The target is the protein TusB: MLHTLHRSPWLTDFAALLRLLSEGDELLLLQDGVTAAVDGNRYLESLRNAPIKVYALNEDLIARGLTGQISNDIILIDYTDFVRLTVKHPSQMAW

The starting binder is a nanobody of 122 residues: QVQLQESGGGLVQAGGSLRLSCAASGTIKDSDLLGWYRQAPGKERELVAGISYLGSAKYADSVKGRFTISRDNAKNTVYLQMNSLKPEDTAVYYCAVIRNSIDFSVSNVNYWGQGTQVTVSS

A model of the two together, with the target as the first chain:
């Protein structure tokens, strides 16, 4: 399953998101959700402990001026990779 | 620490083909971009092709339609299939790793291989 985070992690039930992550799931950070990728963010530590890959759309980081601040544990993607990721996961859950 | 080892270079006639391989040893991250760059005598090093973890590829205009980049994430290996080679493709070809960016500019490269010579005779 592909989980997508569209809002800042402090505006969503992040604990519920973490509990629903299963092996083979992936997380994609979009829009304001890309703020979870900022290095030194406490929500990022929780994601590092999860057995899943975390992606962030680079266009949304550029729009928010965050491109120099992102943890190297986060896989930066463009729209081509975004499409590839959505094809990989037929089931999706938005947060 | 990452070490990169290129192979597959050599001498080939114009119109021929070569396949370059680059094996990465050490810690490679899923967030790493892999690329092939080249440097001809008297010229600056330039991007030939780059590829993301998910397989999104970028090519220099001079090689589009002739070269194909691919990666095997399980083996930490990147390949460059070079078809319809021209004398202008003669250069040293370098494998590269870029960390924490989606930009293939030479200034963003974190690790370089030692290079492999490709020579295309007319």
């Amino acid at each position: 399953m592909l989980h997508t985070l569209h809002r800042s992690p402090w505006l969503t039930d992040f604990a519920a998101l973490l509990r629903l992550l299963s092996e083979g799931d992936e997380l994609l950070l979009l829009q304001d959700g890309v703020t979870a990728a900022v290095d030194g963010n406490r929500y990022l530590e929780s994601l590092r402990n999860a057995p899943i890959k975390v992606y962030a759309l680079n266009e949304d980081l550029i729009a928010r001026g965050l491109t120099g601040q992102i943890s190297n544990d986060i896989i930066l993607i463009d729209y081509t990779d975004f499409v590839r990721l959505t094809v990989k996961h037929p089931s999706q859950m938005a947060w | 620490q990452v070490q990169l080892q290129e192979s597959g270079g050599g001498l080939v006639q114009a119109g021929g083909s070569l396949r370059l391989s680059c094996a990465a040893s050490g810690t490679i991250k899923d967030s790493d971009l892999l690329g092939w760059y080249r440097q001809a005598p008297g010229k600056e090093r330039e991007l030939v092709a780059g590829i993301s973890y998910l397989g999104s590829a970028k090519y220099a205009d001079s090689v589009k339609g002739r070269f194909t980049i691919s990666r095997d994430n399980a083996k930490n290996t990147v390949y460059l299939q070079m078809n319809s080679l021209k004398p202008e493709d003669t250069a040293v070809y370098y494998c590269a790793v870029i960390r924490n960016s989606i930009d293939f500019s030479v200034s963003n490269v974190n690790y370089w291989g030692q290079g492999t010579q490709v020579t295309v005779s007319s």

The site on TusB centres on the stretch from I70 to L85, together with K53, Y55 and N58. It combines strand residues (K53, Y55 and I75 to I77), loop residues (I70 to I74, and D78) and helical residues (N58, D81, R84 and L85). At the start, the binder's CDR1 meets target K53, N72 and I75, its CDR2 reaches from target K53 across to D81 and R84, and its CDR3 lies against target N58, N72 and L76. Numbering is sequential along each chain and follows no antibody scheme.

All structures and outcomes here are computed predictions that have not been tested in the lab. Each trial makes one or more replacements in the incumbent, the best binder so far, and is judged against it.

## Trial 1: Asparagine at 52

For binding to the target, S52→N is predicted to be beneficial. This CDR2 position hydrogen bonds to target D81 as either serine or asparagine. The differences appear elsewhere: binder S56 gains hydrogen bonds to target D81 and R84, and binder K29 forms a salt bridge with target D73. The longer amide may let the loops settle into a better polar network. This variant becomes the incumbent.

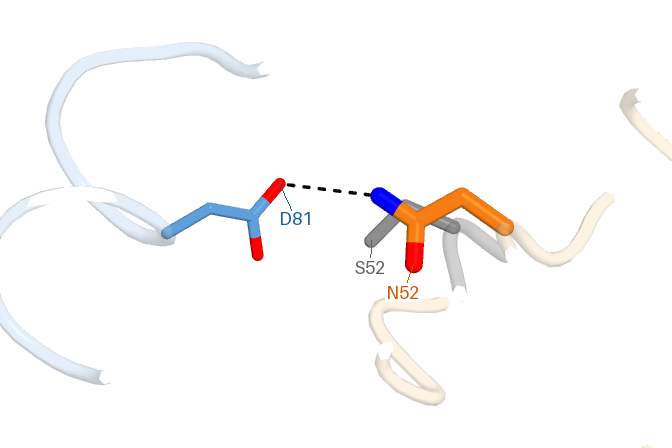
S52→N beside target D81, with the old side chain in gray, the new one in orange and the target in blue. Only one of the repeated predictions is pictured each time, with dashes for its possible hydrogen bonds; a bond that most other predictions lack is treated as absent in the text.

## Trial 2: Tryptophan at 53

If we introduce Y53→W, the model expects looser binding. Both aromatic side chains rest against target K53 and I75, so the larger ring finds no new partner. The contacts do not explain the loss, and the binder keeps its tyrosine.

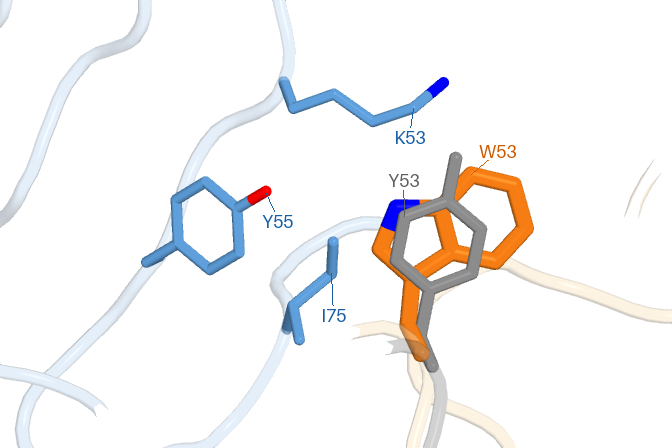
Y53→W with target K53, Y55 and I75.

## Trial 3: Glutamine at 54

With L54→Q, the binder's predicted hold on the target loosens sharply. In the incumbent, this CDR2 leucine nestles against target Y55, D81 and L85. The glutamine variant cannot be placed reliably on TusB, so it has no contacts to compare. A polar amide is plausibly a poor substitute for leucine between an aromatic ring and another leucine.

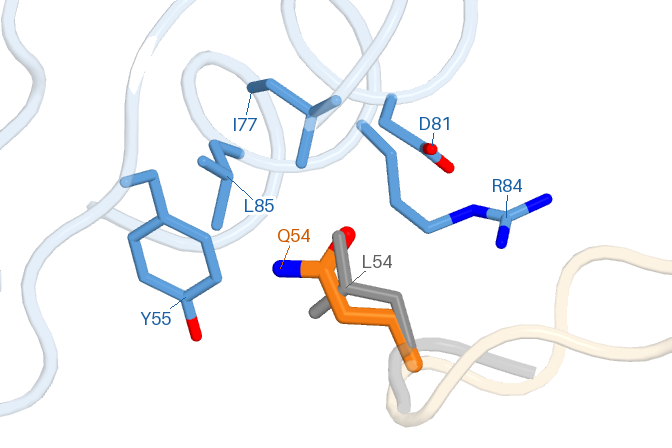
L54→Q, laid onto the incumbent's pose, with target Y55, I77, D81, R84 and L85.

## Trial 4: Tryptophan at 56

Introducing S56→W is predicted to lower binding to the target greatly. The serine hydrogen bonds to target D81 and R84, whereas with tryptophan the model finds no convincing arrangement of the complex. A bulky ring probably cannot reproduce what a small hydroxyl does between these charged residues.

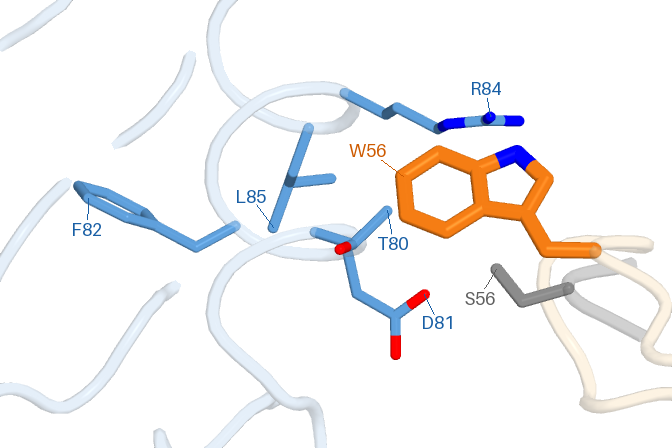
S56→W with target T80, D81, F82, R84 and L85.

## Trial 5: Leucine at 102

Per the model, I102→L probably impairs recognition of the target. The CDR3 isoleucine lies against target N58, I77 and D78, and leucine keeps N58 and I77 while trading D78 for L76. The two side chains are equal in size and similarly hydrophobic, which suggests that the position of the branch matters. Isoleucine stays.

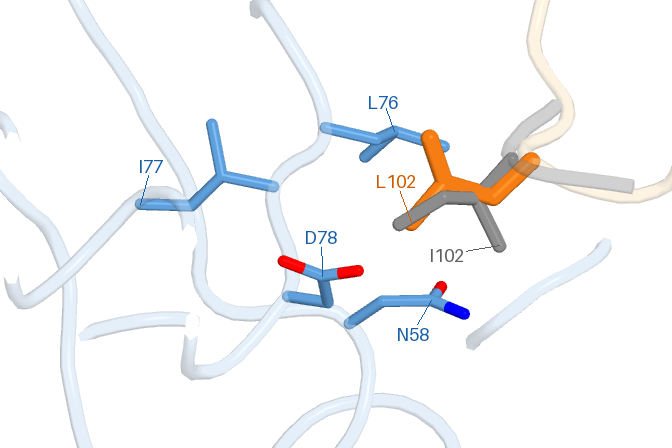
I102→L with target N58, L76, I77 and D78.

## Trial 6: Tyrosine at 102, glycine at 104

For binding to the target, I102→Y + F104→G is predicted to be detrimental. Tyrosine keeps the isoleucine's partners, adds target L76 and hydrogen bonds to target D78. Position 104 makes no lasting contact with TusB before or after. Elsewhere, binder N100 loses its hydrogen bond to the backbone of target I70. Either replacement could have shifted CDR3, and the new contacts evidently do not compensate.

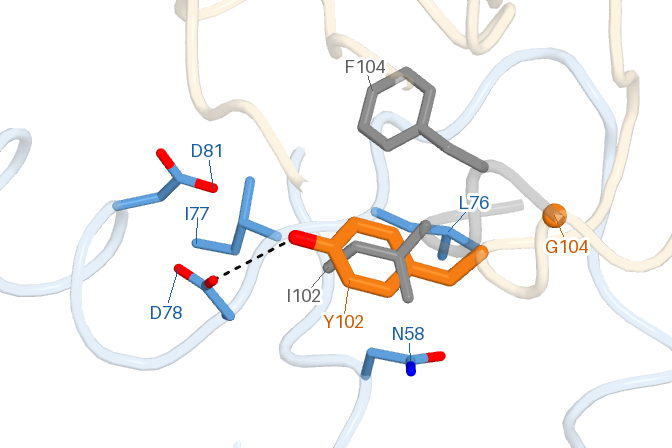
I102→Y + F104→G with target N58, L76, I77, D78 and D81.

## Trial 7: Aspartates at 55 and 100

If we introduce G55→D + N100→D, the prediction is much looser binding, with no dependable placement of the binder. In the incumbent, binder G55 just grazes target R84, while binder N100 touches target N72 and hydrogen bonds to the I70 backbone. Aspartate lacks asparagine's ability to donate a hydrogen bond, and replacing glycine may strain CDR2. The trial cannot separate these possibilities.

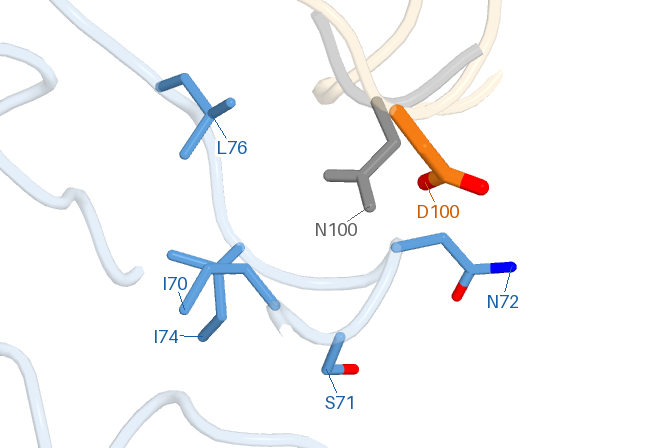
N100→D with target I70, S71, N72, I74 and L76.

## Trial 8: Proline at 54, phenylalanine at 101

With L54→P + S101→F, the modelled hold on the target loosens drastically, and the binder's position becomes uncertain. Proline restricts the backbone and removes the leucine that met target Y55, D81 and L85. Phenylalanine adds bulk where serine only brushed target L76. Losing L54 was costly before and might be enough here, but neither replacement is tested alone.

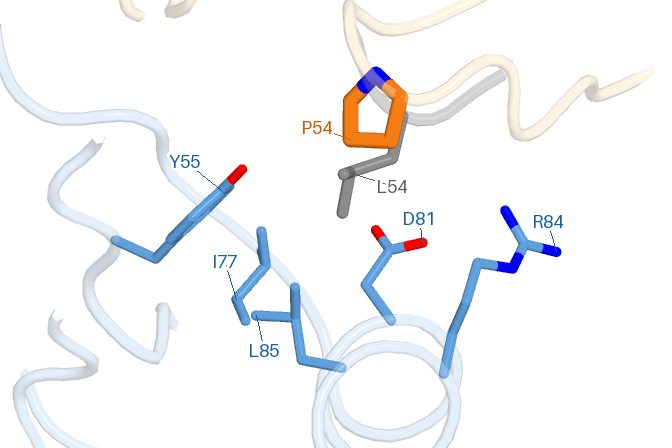
L54→P, laid onto the incumbent's pose, with target Y55, I77, D81, R84 and L85.

## Trial 9: Glycine at 52, phenylalanine at 100

Introducing N52→G + N100→F is expected to lower binding to the target. Glycine gives up the hydrogen bond to target D81. Phenylalanine still touches target N72 but loses the bond to the I70 backbone. Binder S56 also swaps its bonds with target D81 and R84 for one with D78. Polar contacts suffer in both loops, so the cost cannot be assigned to either replacement.

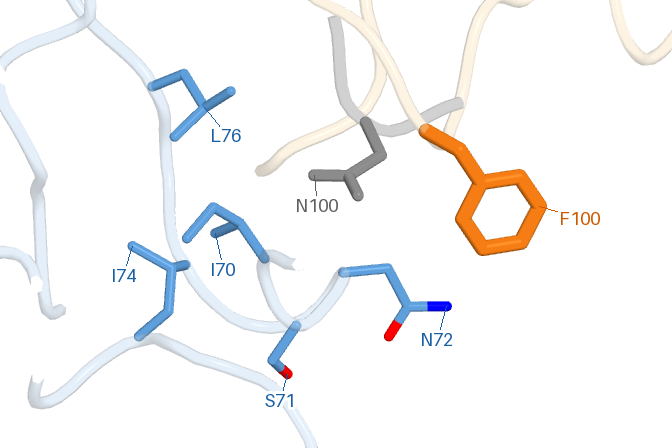
N100→F with target I70, S71, N72, I74 and L76.

## Trial 10: Leucine at 29, threonine at 101

Per the model, K29→L + S101→T probably enhances recognition of the target. In CDR1, leucine stays against target N72 but gives up lysine's salt bridge with target D73. Threonine, like serine, only skims target L76, and binder S31 picks up contact with target I75. The salt bridge appears dispensable, perhaps because surface ion pairs compete with water. Which replacement helps is unresolved, and both enter the incumbent.

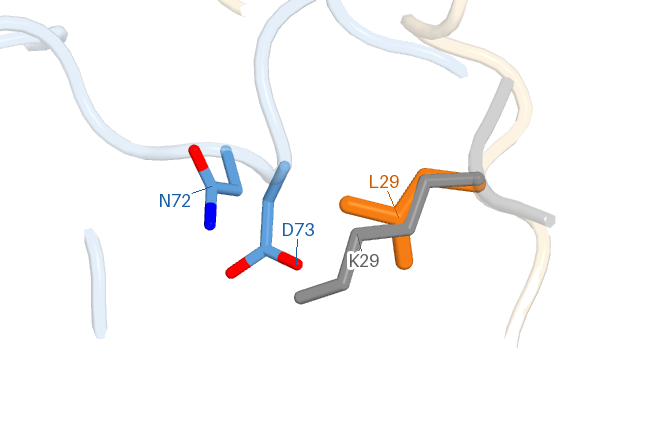
K29→L with target N72 and D73.

## Trial 11: Leucine at 102 on the new incumbent

For binding to the target, I102→L is again predicted to be detrimental. Isoleucine now meets target N58, L76 and I77, and leucine keeps these and adds D78. The same result in a second background supports a preference for isoleucine's shape. Touching more of the target does not by itself make a better fit.

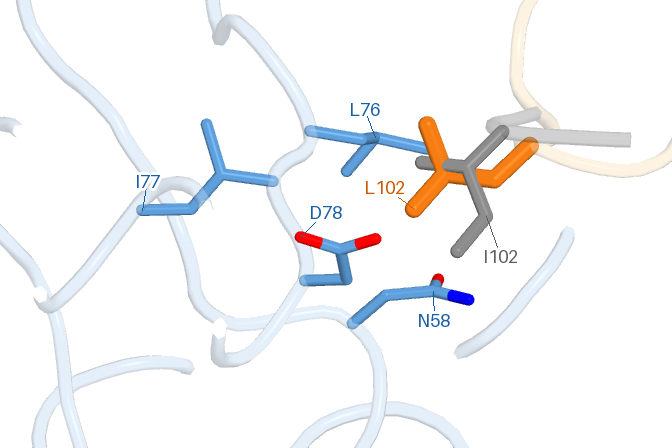
I102→L with target N58, L76, I77 and D78.

## Trial 12: Alanine at 101

If we introduce T101→A, we see looser binding in the model. Both residues make only glancing contact with target L76, and binder I102 gains contact with target D78. These contacts offer no clear explanation. Threonine's branched side chain may help to shape CDR3, and it stays.

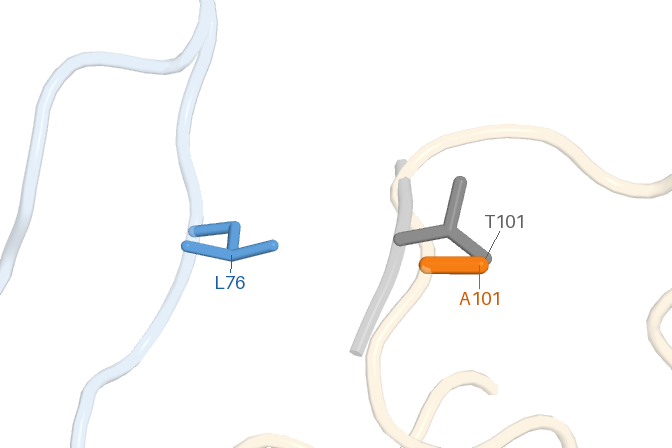
T101→A beside target L76.

## Trial 13: Aspartate at 52

With N52→D, the computed hold on the target loosens greatly. Asparagine hydrogen bonds to target D81, whereas the similarly shaped aspartate sets a negative charge beside it. Binder S56 loses its bonds to target D81 and R84, although the backbones of binder L54 and G55 now bond to R84. Repulsion between the aspartates is the likely cause of the rearrangement and the loss.

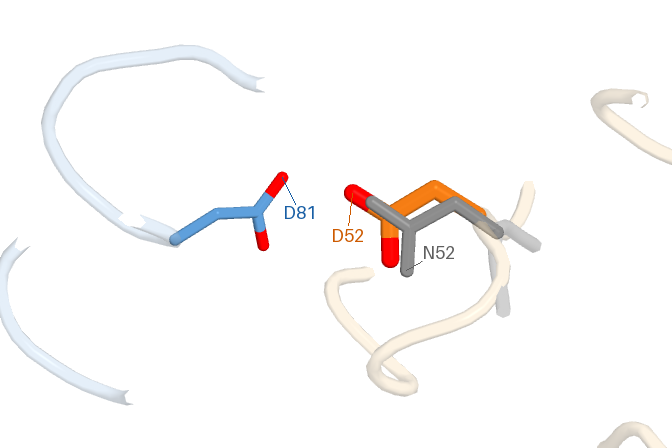
N52→D beside target D81.

## Trial 14: Phenylalanine at 56

Introducing S56→F is predicted to lower binding to the target steeply. The ring leans against target D81 and R84 but cannot hydrogen bond to them as serine does. Together with the tryptophan result, this suggests that covering these charges with an aromatic ring is a poor exchange for a small polar partner.

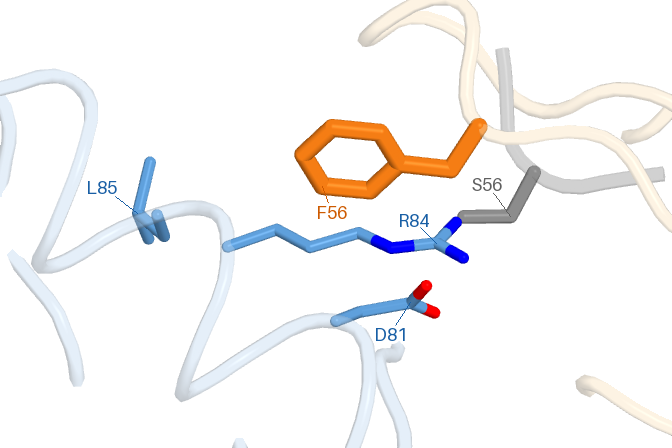
S56→F with target D81, R84 and L85.

## Trial 15: Glycine at 101

Per the model, T101→G probably impairs recognition of the target. Contact with target L76 remains marginal. Elsewhere, binder N100 comes to rest against target N72, and binder S31 loses contact with target I75. Both alanine and glycine fall short of threonine, which fits an indirect role for that residue in steadying CDR3.

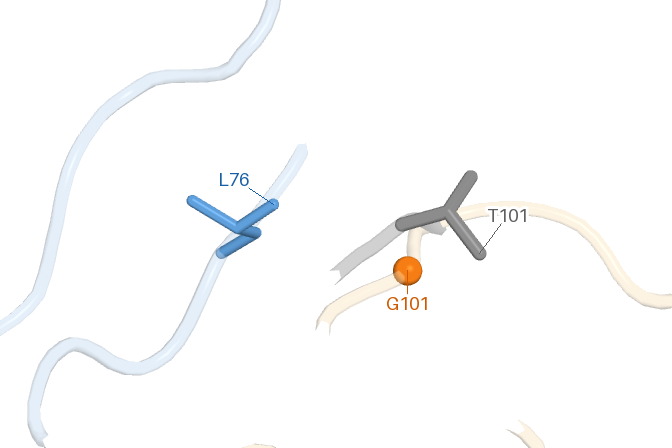
T101→G beside target L76.

## Trial 16: Phenylalanine at 54, asparagine at 55

For binding to the target, L54→F + G55→N is predicted to be strongly detrimental. Phenylalanine keeps leucine's contacts with target Y55, D81 and L85 and also reaches I77. Asparagine loses glycine's faint contact with target R84. The ring may be too large, or the loop may need glycine's flexibility, and this pairing cannot tell us which.

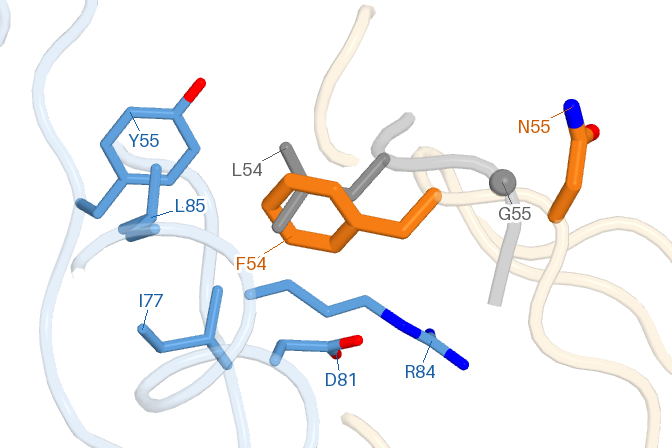
L54→F + G55→N with target Y55, I77, D81, R84 and L85.

## Trial 17: Asparagine at 31, valine at 52

If we introduce S31→N + N52→V, the model expects far looser binding and settles on no credible complex. In the incumbent, binder S31 hydrogen bonds to the backbone of target N72 and touches I75, while binder N52 bonds to target D81. Valine's side chain cannot make that bond, and asparagine may crowd the serine's place. Either or both could be responsible.

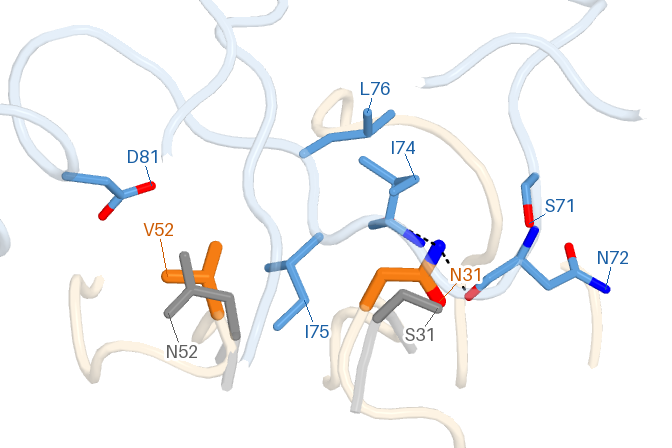
S31→N + N52→V with target S71, N72, I74, I75, L76 and D81.

## Trial 18: Tyrosine at 29, valine at 98

With L29→Y + I98→V, the predicted hold on the target tightens. Tyrosine rests against target N72, as leucine did, while position 98 in CDR3 has no persistent contact with TusB in either form. The ring may cover N72 better, or valine may adjust the loop from within, but the contacts do not settle it. Both replacements are kept.

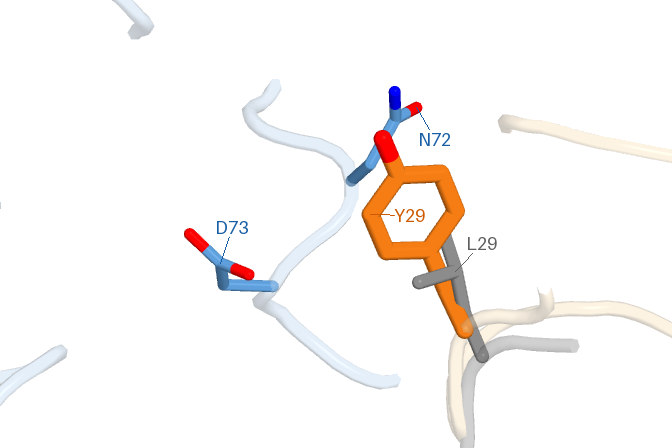
L29→Y with target N72 and D73.

## What TusB wants from a binder

The best design overall comes from trial 18 and carries K29→Y + S52→N + I98→V + S101→T relative to the start. It is predicted to bind far better than the starting nanobody, though the model is only moderately confident of its interface.

Its sequence is: QVQLQESGGGLVQAGGSLRLSCAASGTIYDSDLLGWYRQAPGKERELVAGINYLGSAKYADSVKGRFTISRDNAKNTVYLQMNSLKPEDTAVYYCAVVRNTIDFSVSNVNYWGQGTQVTVSS

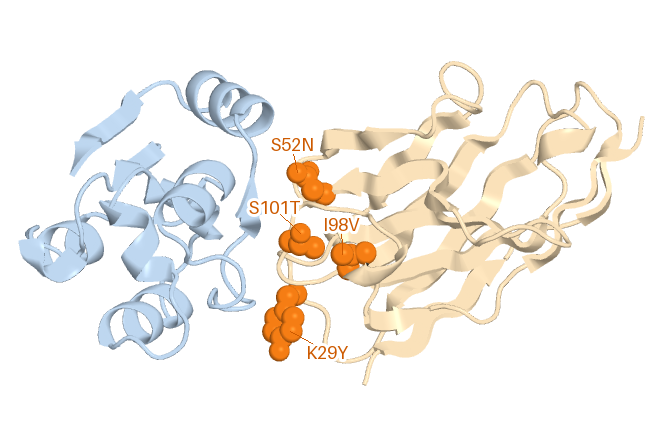
The whole final complex, with the target in pale blue, the binder in pale orange and the side chains that differ from the start as orange spheres.

The predictions are most demanding in CDR2. They favor neutral hydrogen bonding partners for the target's charged helical residues: asparagine at binder position 52 for D81, and serine at 56 for D81 and R84. They also favor leucine at 54 against target Y55 and L85, and tyrosine over tryptophan at 53 against target K53 and I75. Binder G55 looks worth keeping, although it was only replaced in pairs.

In CDR1, the favored design has tyrosine at 29 against target N72, aspartate at 30 in a salt bridge with target K53, and serine at 31 bonded to the N72 backbone. Position 30 was never varied, and the evidence at 29 and 31 comes from paired replacements.

In CDR3, the predictions favor isoleucine over leucine at 102, against target N58 and L76, and threonine over alanine or glycine at 101. Asparagine at 100 bonds to target N72 and the I70 backbone, though it too was only replaced in pairs.

The clearest things to avoid, according to the predictions, are a negative charge at 52, aromatic bulk at 56 and a polar residue such as glutamine at 54. Extra contacts alone are a poor guide on this surface, where the model appears to reward side chains of matching shape and preserved hydrogen bonds.